Scientist: The target is a virulence factor domain-containing protein: MINIKIMYWKEIPVQILVEDSCIKRSVELDQRFQQAVDSIAMFDGSMGTDAYLDGWQWIESKSNMTLEIAIDKLTKYYNEGVPDNFVSNIRDQIKNGSRNESPGSIEKWINHDKPI

The starting binder is a nanobody: QVQLQESGGGLVQPGGSLRLSCAASGSIFRFIGMGWYRQTPGNQRELVATITSLDTTYYADSLKGRFTISRENAENTVYLQMNSLKPEDTAIYYCKYALVNTDGSLERYWGQGTQVTVSS

In silico complex, binder last:
């Protein structure tokens, strides 16, 4: 049994942390995700405000996968699965008032099952 | 969890400079945004500057390019370089980050603060 923690800024994932009683491994997702955080924070007006600083969140879950398998599957899920245009999609949602800032909301754009 | 400790404050004459440091403990430092705030007696803390994990920076308009925020990931430290200091910059300076808990509540983490006093 391992603990899985995914770091988000609002709806945007940036990091995977996997741990058991003995070891802890973390992996940063592709840099496009951190770039998306900066881009969206500038676009939605939160950059340089409490709204930006207060948007970071761990989402926790448990799994029976091994640490190495969990990291590999989750990394591929986000890095390969999140559409290239996801930043534009978020900007469109902001413009039309439909944005869901909650962690998990952009995973609806991934065309395969979440491994956890 | 990350603990924050500010240092580098002190007494300085108008026009002088100080560099504040905020040492963070813990592994999340390089992945999240950090901010400097200041507080004068009788007032709420006000945001001075923010820095993202990619070193994008923002400053309160009143600072007019006199302050520079930076970060050093190898040292888990955020800095605030303050130049051309004025008496109105006298305040306690705090660094901050925050995390949203799984129940949706917001937890803000502050350092102890470092006093900056600018007087002739």
């Amino acid at each position: 049994m391992i603990n899985i923690k995914i770091m988000y800024w609002k709806e945007i994932p940036v990091q995977i942390l996997v741990e058991d009683s003995c070891i802890k491994r973390s992996v940063e997702l592709d840099q496009r995700f951190q770039q998306a955080v900066d881009s969206i924070a500038m676009f939605d007006g939160s950059m340089g405000t409490d709204a930006y600083l207060d948007g970071w969140q761990w989402i926790e879950s448990k799994s029976n996968m091994t640490l190495e398998i969990a990291i590999d599957k989750l990394t591929k899920y986000y890095n390969e699965g999140v559409p290239d245009n996801f930043v534009s999609n978020i900007r469109d949602q902001i413009k039309n008032g439909s944005r869901n800032e909650s962690p998990g909301s952009i995973e609806k754009w991934i065309n395969h099952d979440k491994p956890i | 969890q990350v603990q924050l400790q500010e240092s580098g404050g002190g007494l300085v004459q108008p026009g002088g400079s100080l560099r504040l440091s905020c040492a963070a403990s813990g592994s999340i430092f390089r992945f999240i945004g950090m901010g400097w705030y200041r507080q004068t007696p009788g007032n709420q803390r006000e945001l001075v500057a923010t820095i993202t994990s990619l070193d994008t920076t923002y400053y309160a308009d009143s600072l007019k390019g006199r302050f520079t925020i930076s970060r050093e990931n190898a040292e888990n430290t955020v800095y605030l370089q303050m130049n051309s200091l004025k008496p109105e910059d006298t305040a306690i300076y705090y660094c901050k980050y925050a995390l949203v808990n799984t129940d949706g509540s917001l937890e803000r983490y502050w350092g102890q603060g470092t006093q900056v006093t600018v007087s002739s």

Where do they meet?

Colleague: On a largely helical surface that mixes the target's acidic D38, D50 and D54 with its hydrophobic M47, Y52, L53 and W56. All three binder CDR loops take part. Numbering is sequential along each chain, with no antibody scheme. The structures and binding effects here are computed, not measured.

Scientist: How does the binder edit T52->D alter the interaction?

Colleague: It is predicted to be greatly diminished. This CDR2 threonine hydrogen-bonds to target D38 and rests against M47 and Y52. Aspartate bonds to target Q34 instead, and the binder shifts, probably repelled by the nearby D38.

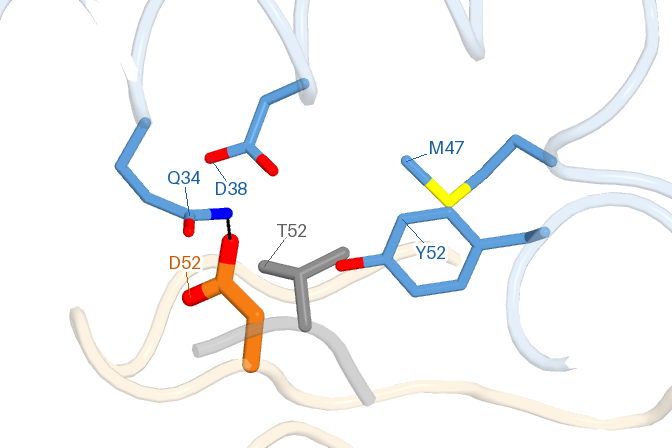
T52->D beside target Q34, D38, M47 and Y52, with the old side chain gray, the new one orange and target residues blue. The close-ups each come from a single predicted structure, whose polar contacts are dashed; the discussion ignores those that don't recur across predictions.

Scientist: Does T52->M lose affinity?

Colleague: Yes, predicted affinity drops. Methionine keeps threonine's packing partners and adds target A41, but loses the D38 hydrogen bond, and the binder moves. The spot seems to suit a small, neutral hydrogen-bond donor.

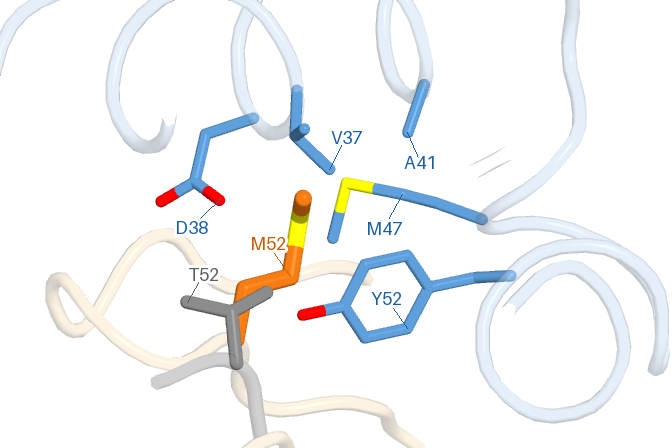
T52->M among target V37, D38, A41, M47 and Y52.

Scientist: I need a binder at least as good as the start. Does D55->G clear that bar?

Colleague: Yes, it is predicted to surpass it, and becomes the current lead. Neither residue at this CDR2 position steadily touches the target, and binder L54 loses contact with target D38, so contacts don't explain the gain. Removing negative charge near an acidic surface may help.

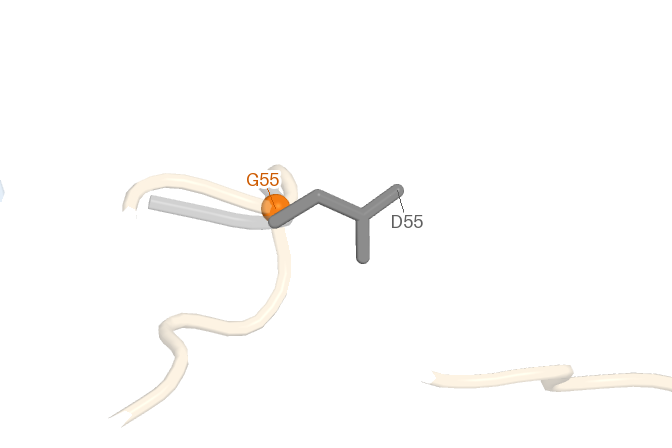
D55->G, with no target residue close enough to draw.

Scientist: Does I32->F leave the current lead's binding intact?

Colleague: No, it impairs predicted binding. In the current lead, this CDR1 isoleucine sits against target W56. Phenylalanine also reaches target M7, but binder F31 loses its backbone hydrogen bond to target Q34, perhaps because the ring crowds the loop.

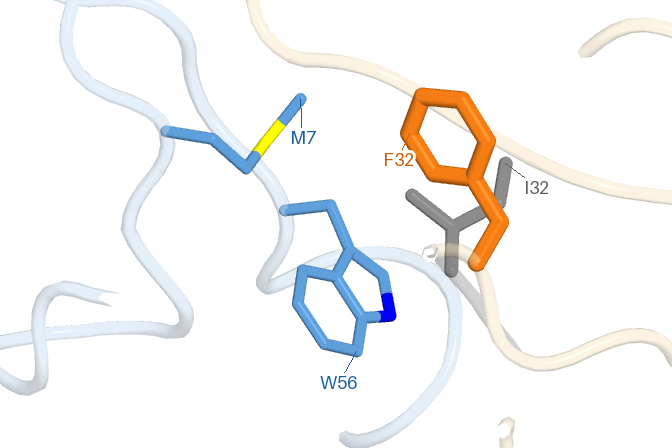
I32->F beside target M7 and W56.

Scientist: Does L54->D + L106->I weaken binding?

Colleague: Yes, severely, in the prediction. Binder L54 in CDR2 lies against target Q34 and Q35. Aspartate gains a hydrogen bond to target Q31 but brings a like charge near D38. In CDR3, residue 106 trades target D54 for M7, W56, Q57 and W58, and the binder shifts. Repulsion is plausible, though the edits' effects can't be separated.

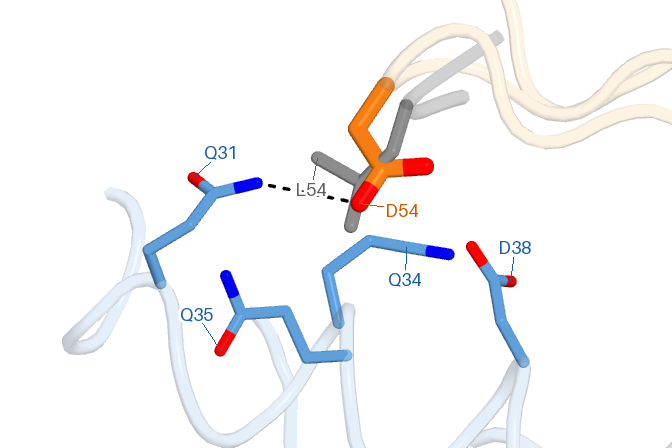
L54->D beside target Q31, Q34, Q35 and D38.

Scientist: What does I32->Y do to the interaction?

Colleague: The modelled interaction is diminished. Like phenylalanine, tyrosine adds target M7 to the W56 contact, and here CDR3 gains contacts too. Those gains don't explain the decline, but both results suggest an aromatic ring fits poorly.

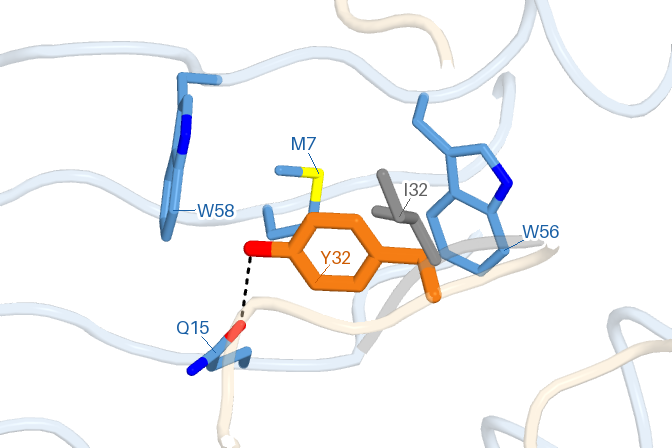
I32->Y among target M7, Q15, W56 and W58.

Scientist: Does I28->R lose affinity?

Colleague: Yes, a large loss is predicted. This CDR1 isoleucine only grazes target W58. Arginine settles against target M7, while binder A98 and L106 lose contact with target D54. A long, charged side chain may suit this hydrophobic patch poorly and disturb CDR3.

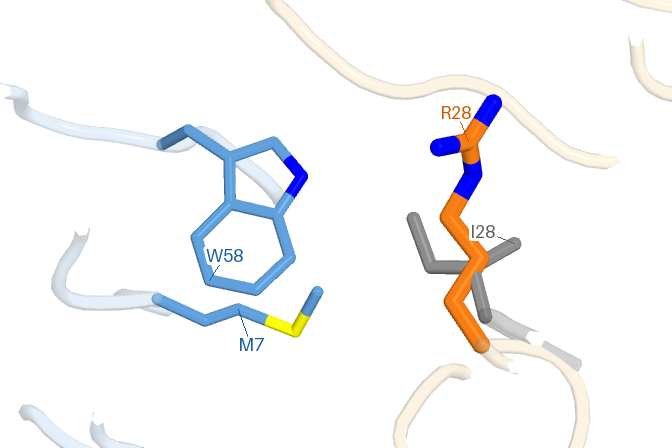
I28->R near target M7 and W58.

Scientist: Is I32->V + V100->H at least as good as the current lead?

Colleague: Yes, it is predicted to roughly match it, without replacing it. Valine preserves the contact with target W56. In CDR3, histidine keeps the backbone pairing with target W56 and the Q57 contact, adding hydrogen bonds to the backbone of target D54 and W58. Together, the edits bring no clear benefit.

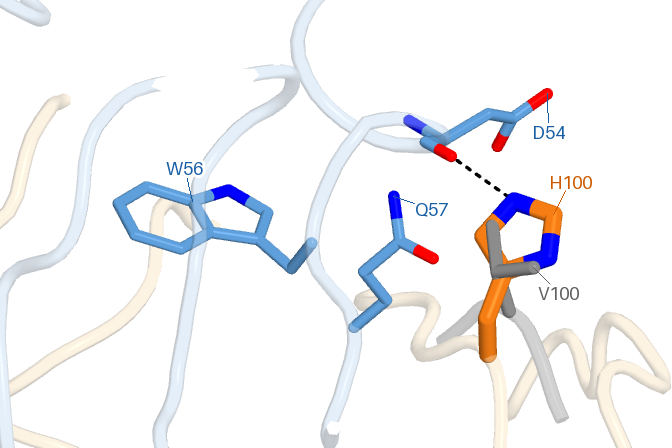
V100->H beside target D54, W56 and Q57.

Scientist: Does N101->T leave binding intact?

Colleague: Yes, predicted binding is essentially untouched, and the current lead stays. Either residue at this CDR3 position merely brushes target Q57, so little seems to depend on it.

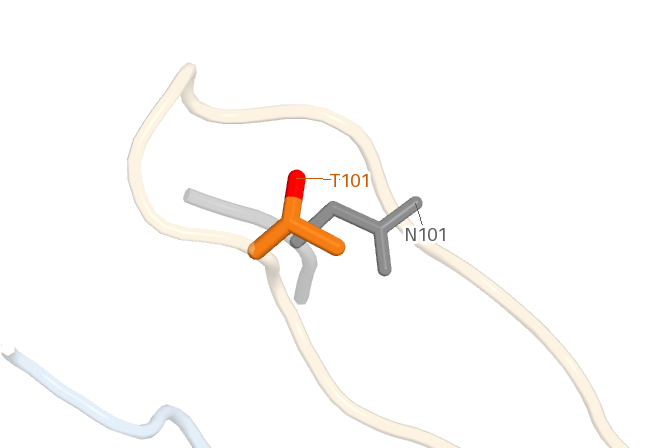
N101->T, with no target residue near enough to show.

Scientist: Does L54->K weaken binding?

Colleague: Yes, it is expected to. Lysine keeps leucine's contact with target Q34 but loses Q35, and binder T50 and T102 part from target Y52 and E60, respectively. Designs with either charge here fare worse, suggesting that leucine's nonpolar packing is useful.

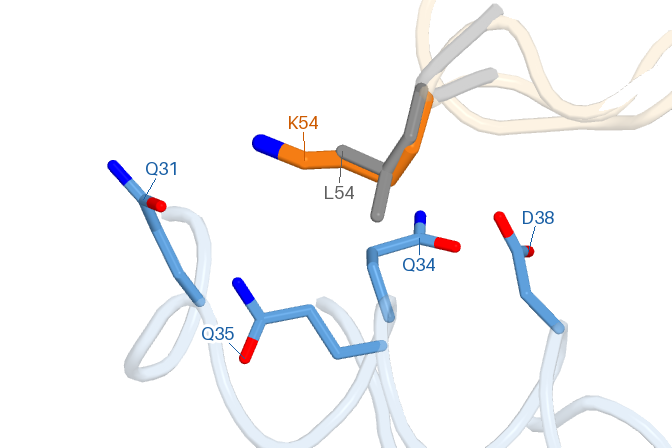
L54->K beside target Q31, Q34, Q35 and D38.

Scientist: How does L106->N alter the interaction?

Colleague: It leaves the predicted interaction about the same, and isn't kept. Leucine rests on target D54, whereas asparagine has no lasting partner. New contacts elsewhere, including binder K96 with target L53, may compensate.

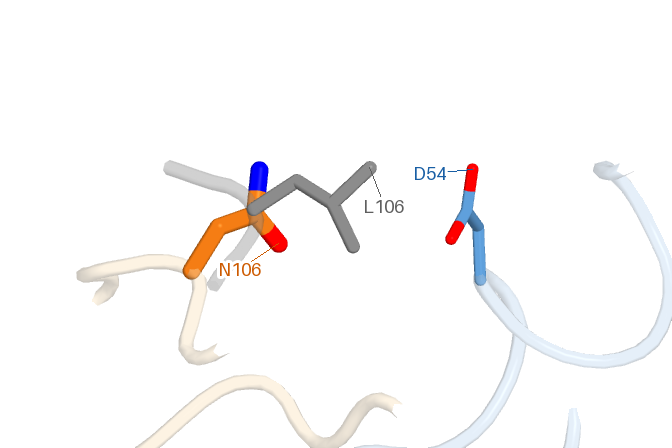
L106->N near target D54.

Scientist: Does T102->N lose affinity?

Colleague: No, computed affinity is preserved, and the current lead stands. This CDR3 threonine leans on target E60, while asparagine only skims W58 and E60, so that contact appears dispensable.

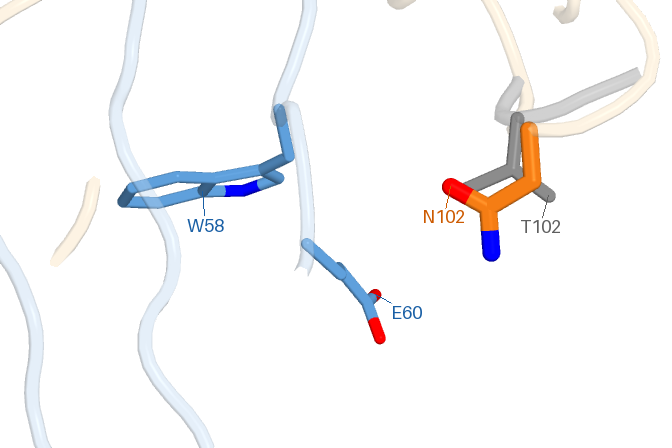
T102->N near target W58 and E60.

Scientist: Does M34->A clear the bar set by the current lead?

Colleague: Yes, it surpasses it in the prediction and is carried forward. Both residues at this CDR1 position scarcely reach target L53, but the binder repositions. Its R30 now hydrogen-bonds to target Q15, and its T50 to the backbone of target M47, while its F31 lets go of target Q15, E28 and Q34. The smaller side chain probably acts indirectly, letting the loops settle differently.

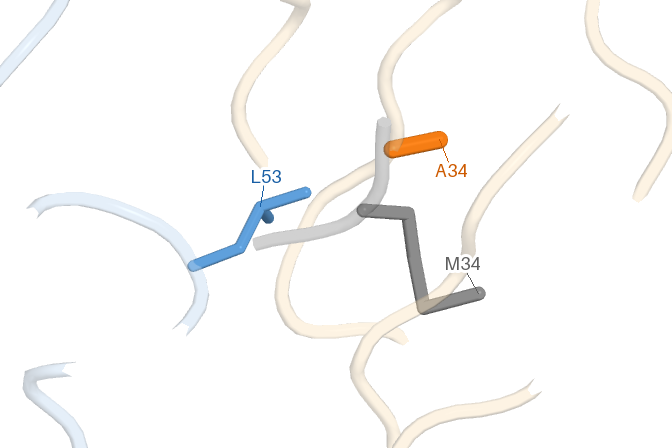
M34->A near target L53.

Scientist: Does F29->S + R30->K leave binding intact?

Colleague: Yes, and predicted binding improves, making this design the current lead. In CDR1, serine gives up phenylalanine's contact with target S26. Lysine packs less against target E28 than arginine does, but keeps that salt bridge and the Q15 hydrogen bond. The contacts don't explain the gain, and neither edit can be credited alone.

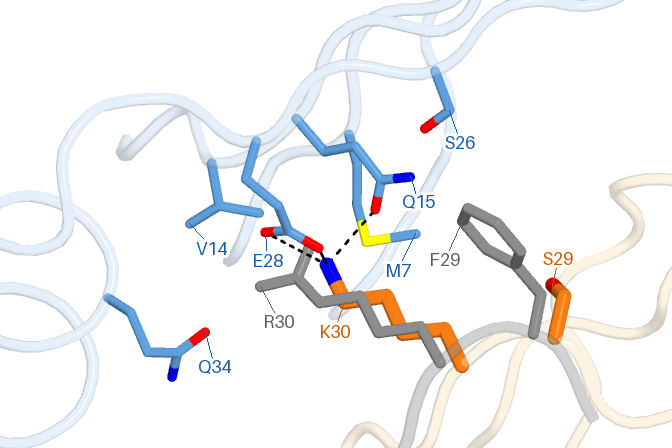
F29->S + R30->K with nearby target residues, including Q15, S26 and E28.

Scientist: Does K30->A + G33->L weaken binding?

Colleague: Yes, modelled binding weakens. Alanine loses lysine's links to target Q15 and E28. Glycine hardly meets target L53, while leucine presses against Y52, and binder Y37 and T50 lose their hydrogen bonds to target D50 and M47. The missing charge, the added bulk or both could be responsible.

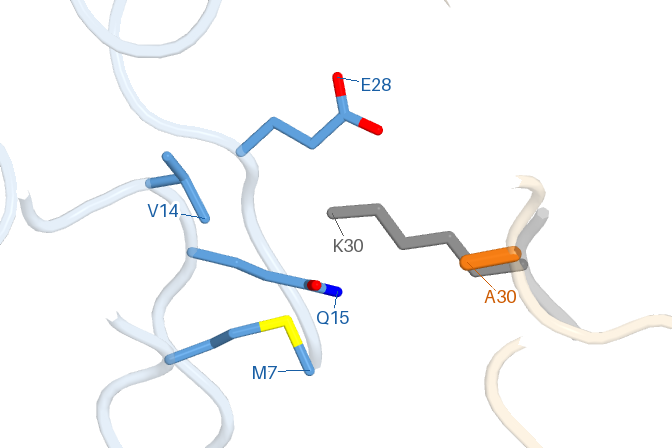
K30->A beside target M7, V14, Q15 and E28.

Scientist: How does A34->Y + R108->F alter the interaction?

Colleague: The predicted interaction is sharply diminished. Binder R108 in CDR3 hydrogen-bonds to the backbone of target L53, D54 and W56. Phenylalanine lies against target L53 and D54, but its ring can't make those bonds. Tyrosine, like alanine, only grazes target L53, yet restores bulk where trimming helps. Either edit could contribute.

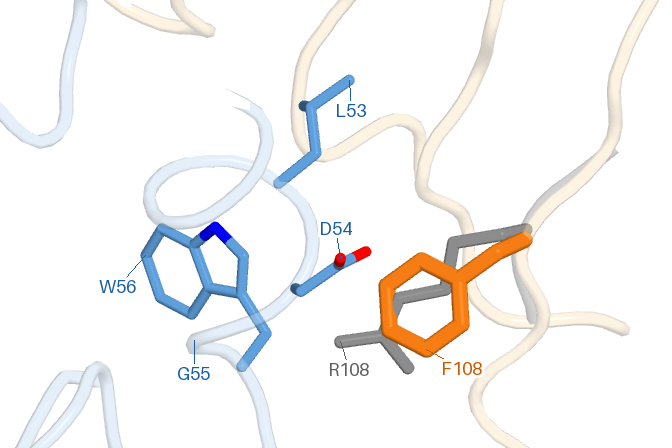
R108->F beside target L53, D54, G55 and W56.

Scientist: Which design comes out best overall?

Colleague: The one carrying F29->S + R30->K + M34->A + D55->G. It is predicted to bind far better than the start, with a confidently modelled interface. Its sequence is: QVQLQESGGGLVQPGGSLRLSCAASGSISKFIGAGWYRQTPGNQRELVATITSLGTTYYADSLKGRFTISRENAENTVYLQMNSLKPEDTAIYYCKYALVNTDGSLERYWGQGTQVTVSS

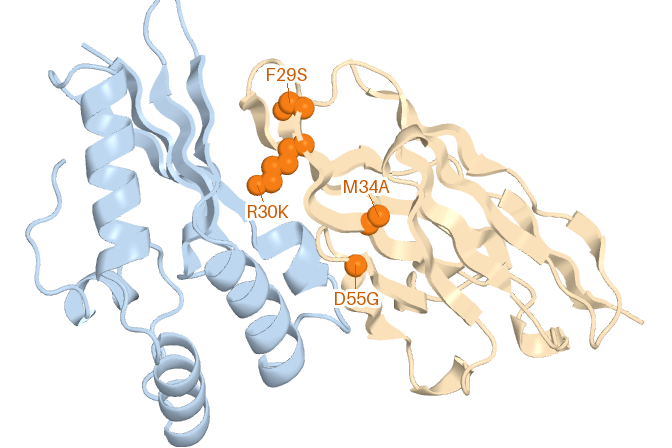
The final complex, with the target pale blue, the binder pale orange and side chains that differ from the start as orange spheres.

Scientist: So what does this target want from a binder?

Colleague: The predictions favor hydrogen-bond donors and well-placed positive charges facing its acids. Binder T52 and T56 offer small hydroxyl side chains to target D38, and framework Y37 bonds to target D50. Binder K30 and K96 form salt bridges with target E28 and D54, respectively, while binder R108 holds the target backbone around D54.

For packing, they favor a modest aliphatic residue at binder position 32 against target W56, leucine at 54 against the target's glutamines, and a small residue at 34. Glycine suits binder position 55, and 101, 102 and 106 tolerate the single edits tried.

They argue against aspartate or methionine at binder position 52, aromatic rings at 32, arginine at 28 and charge at 54. Removing binder K30 or R108, or adding bulk at 33 or 34, also looks risky, though that evidence comes from paired edits.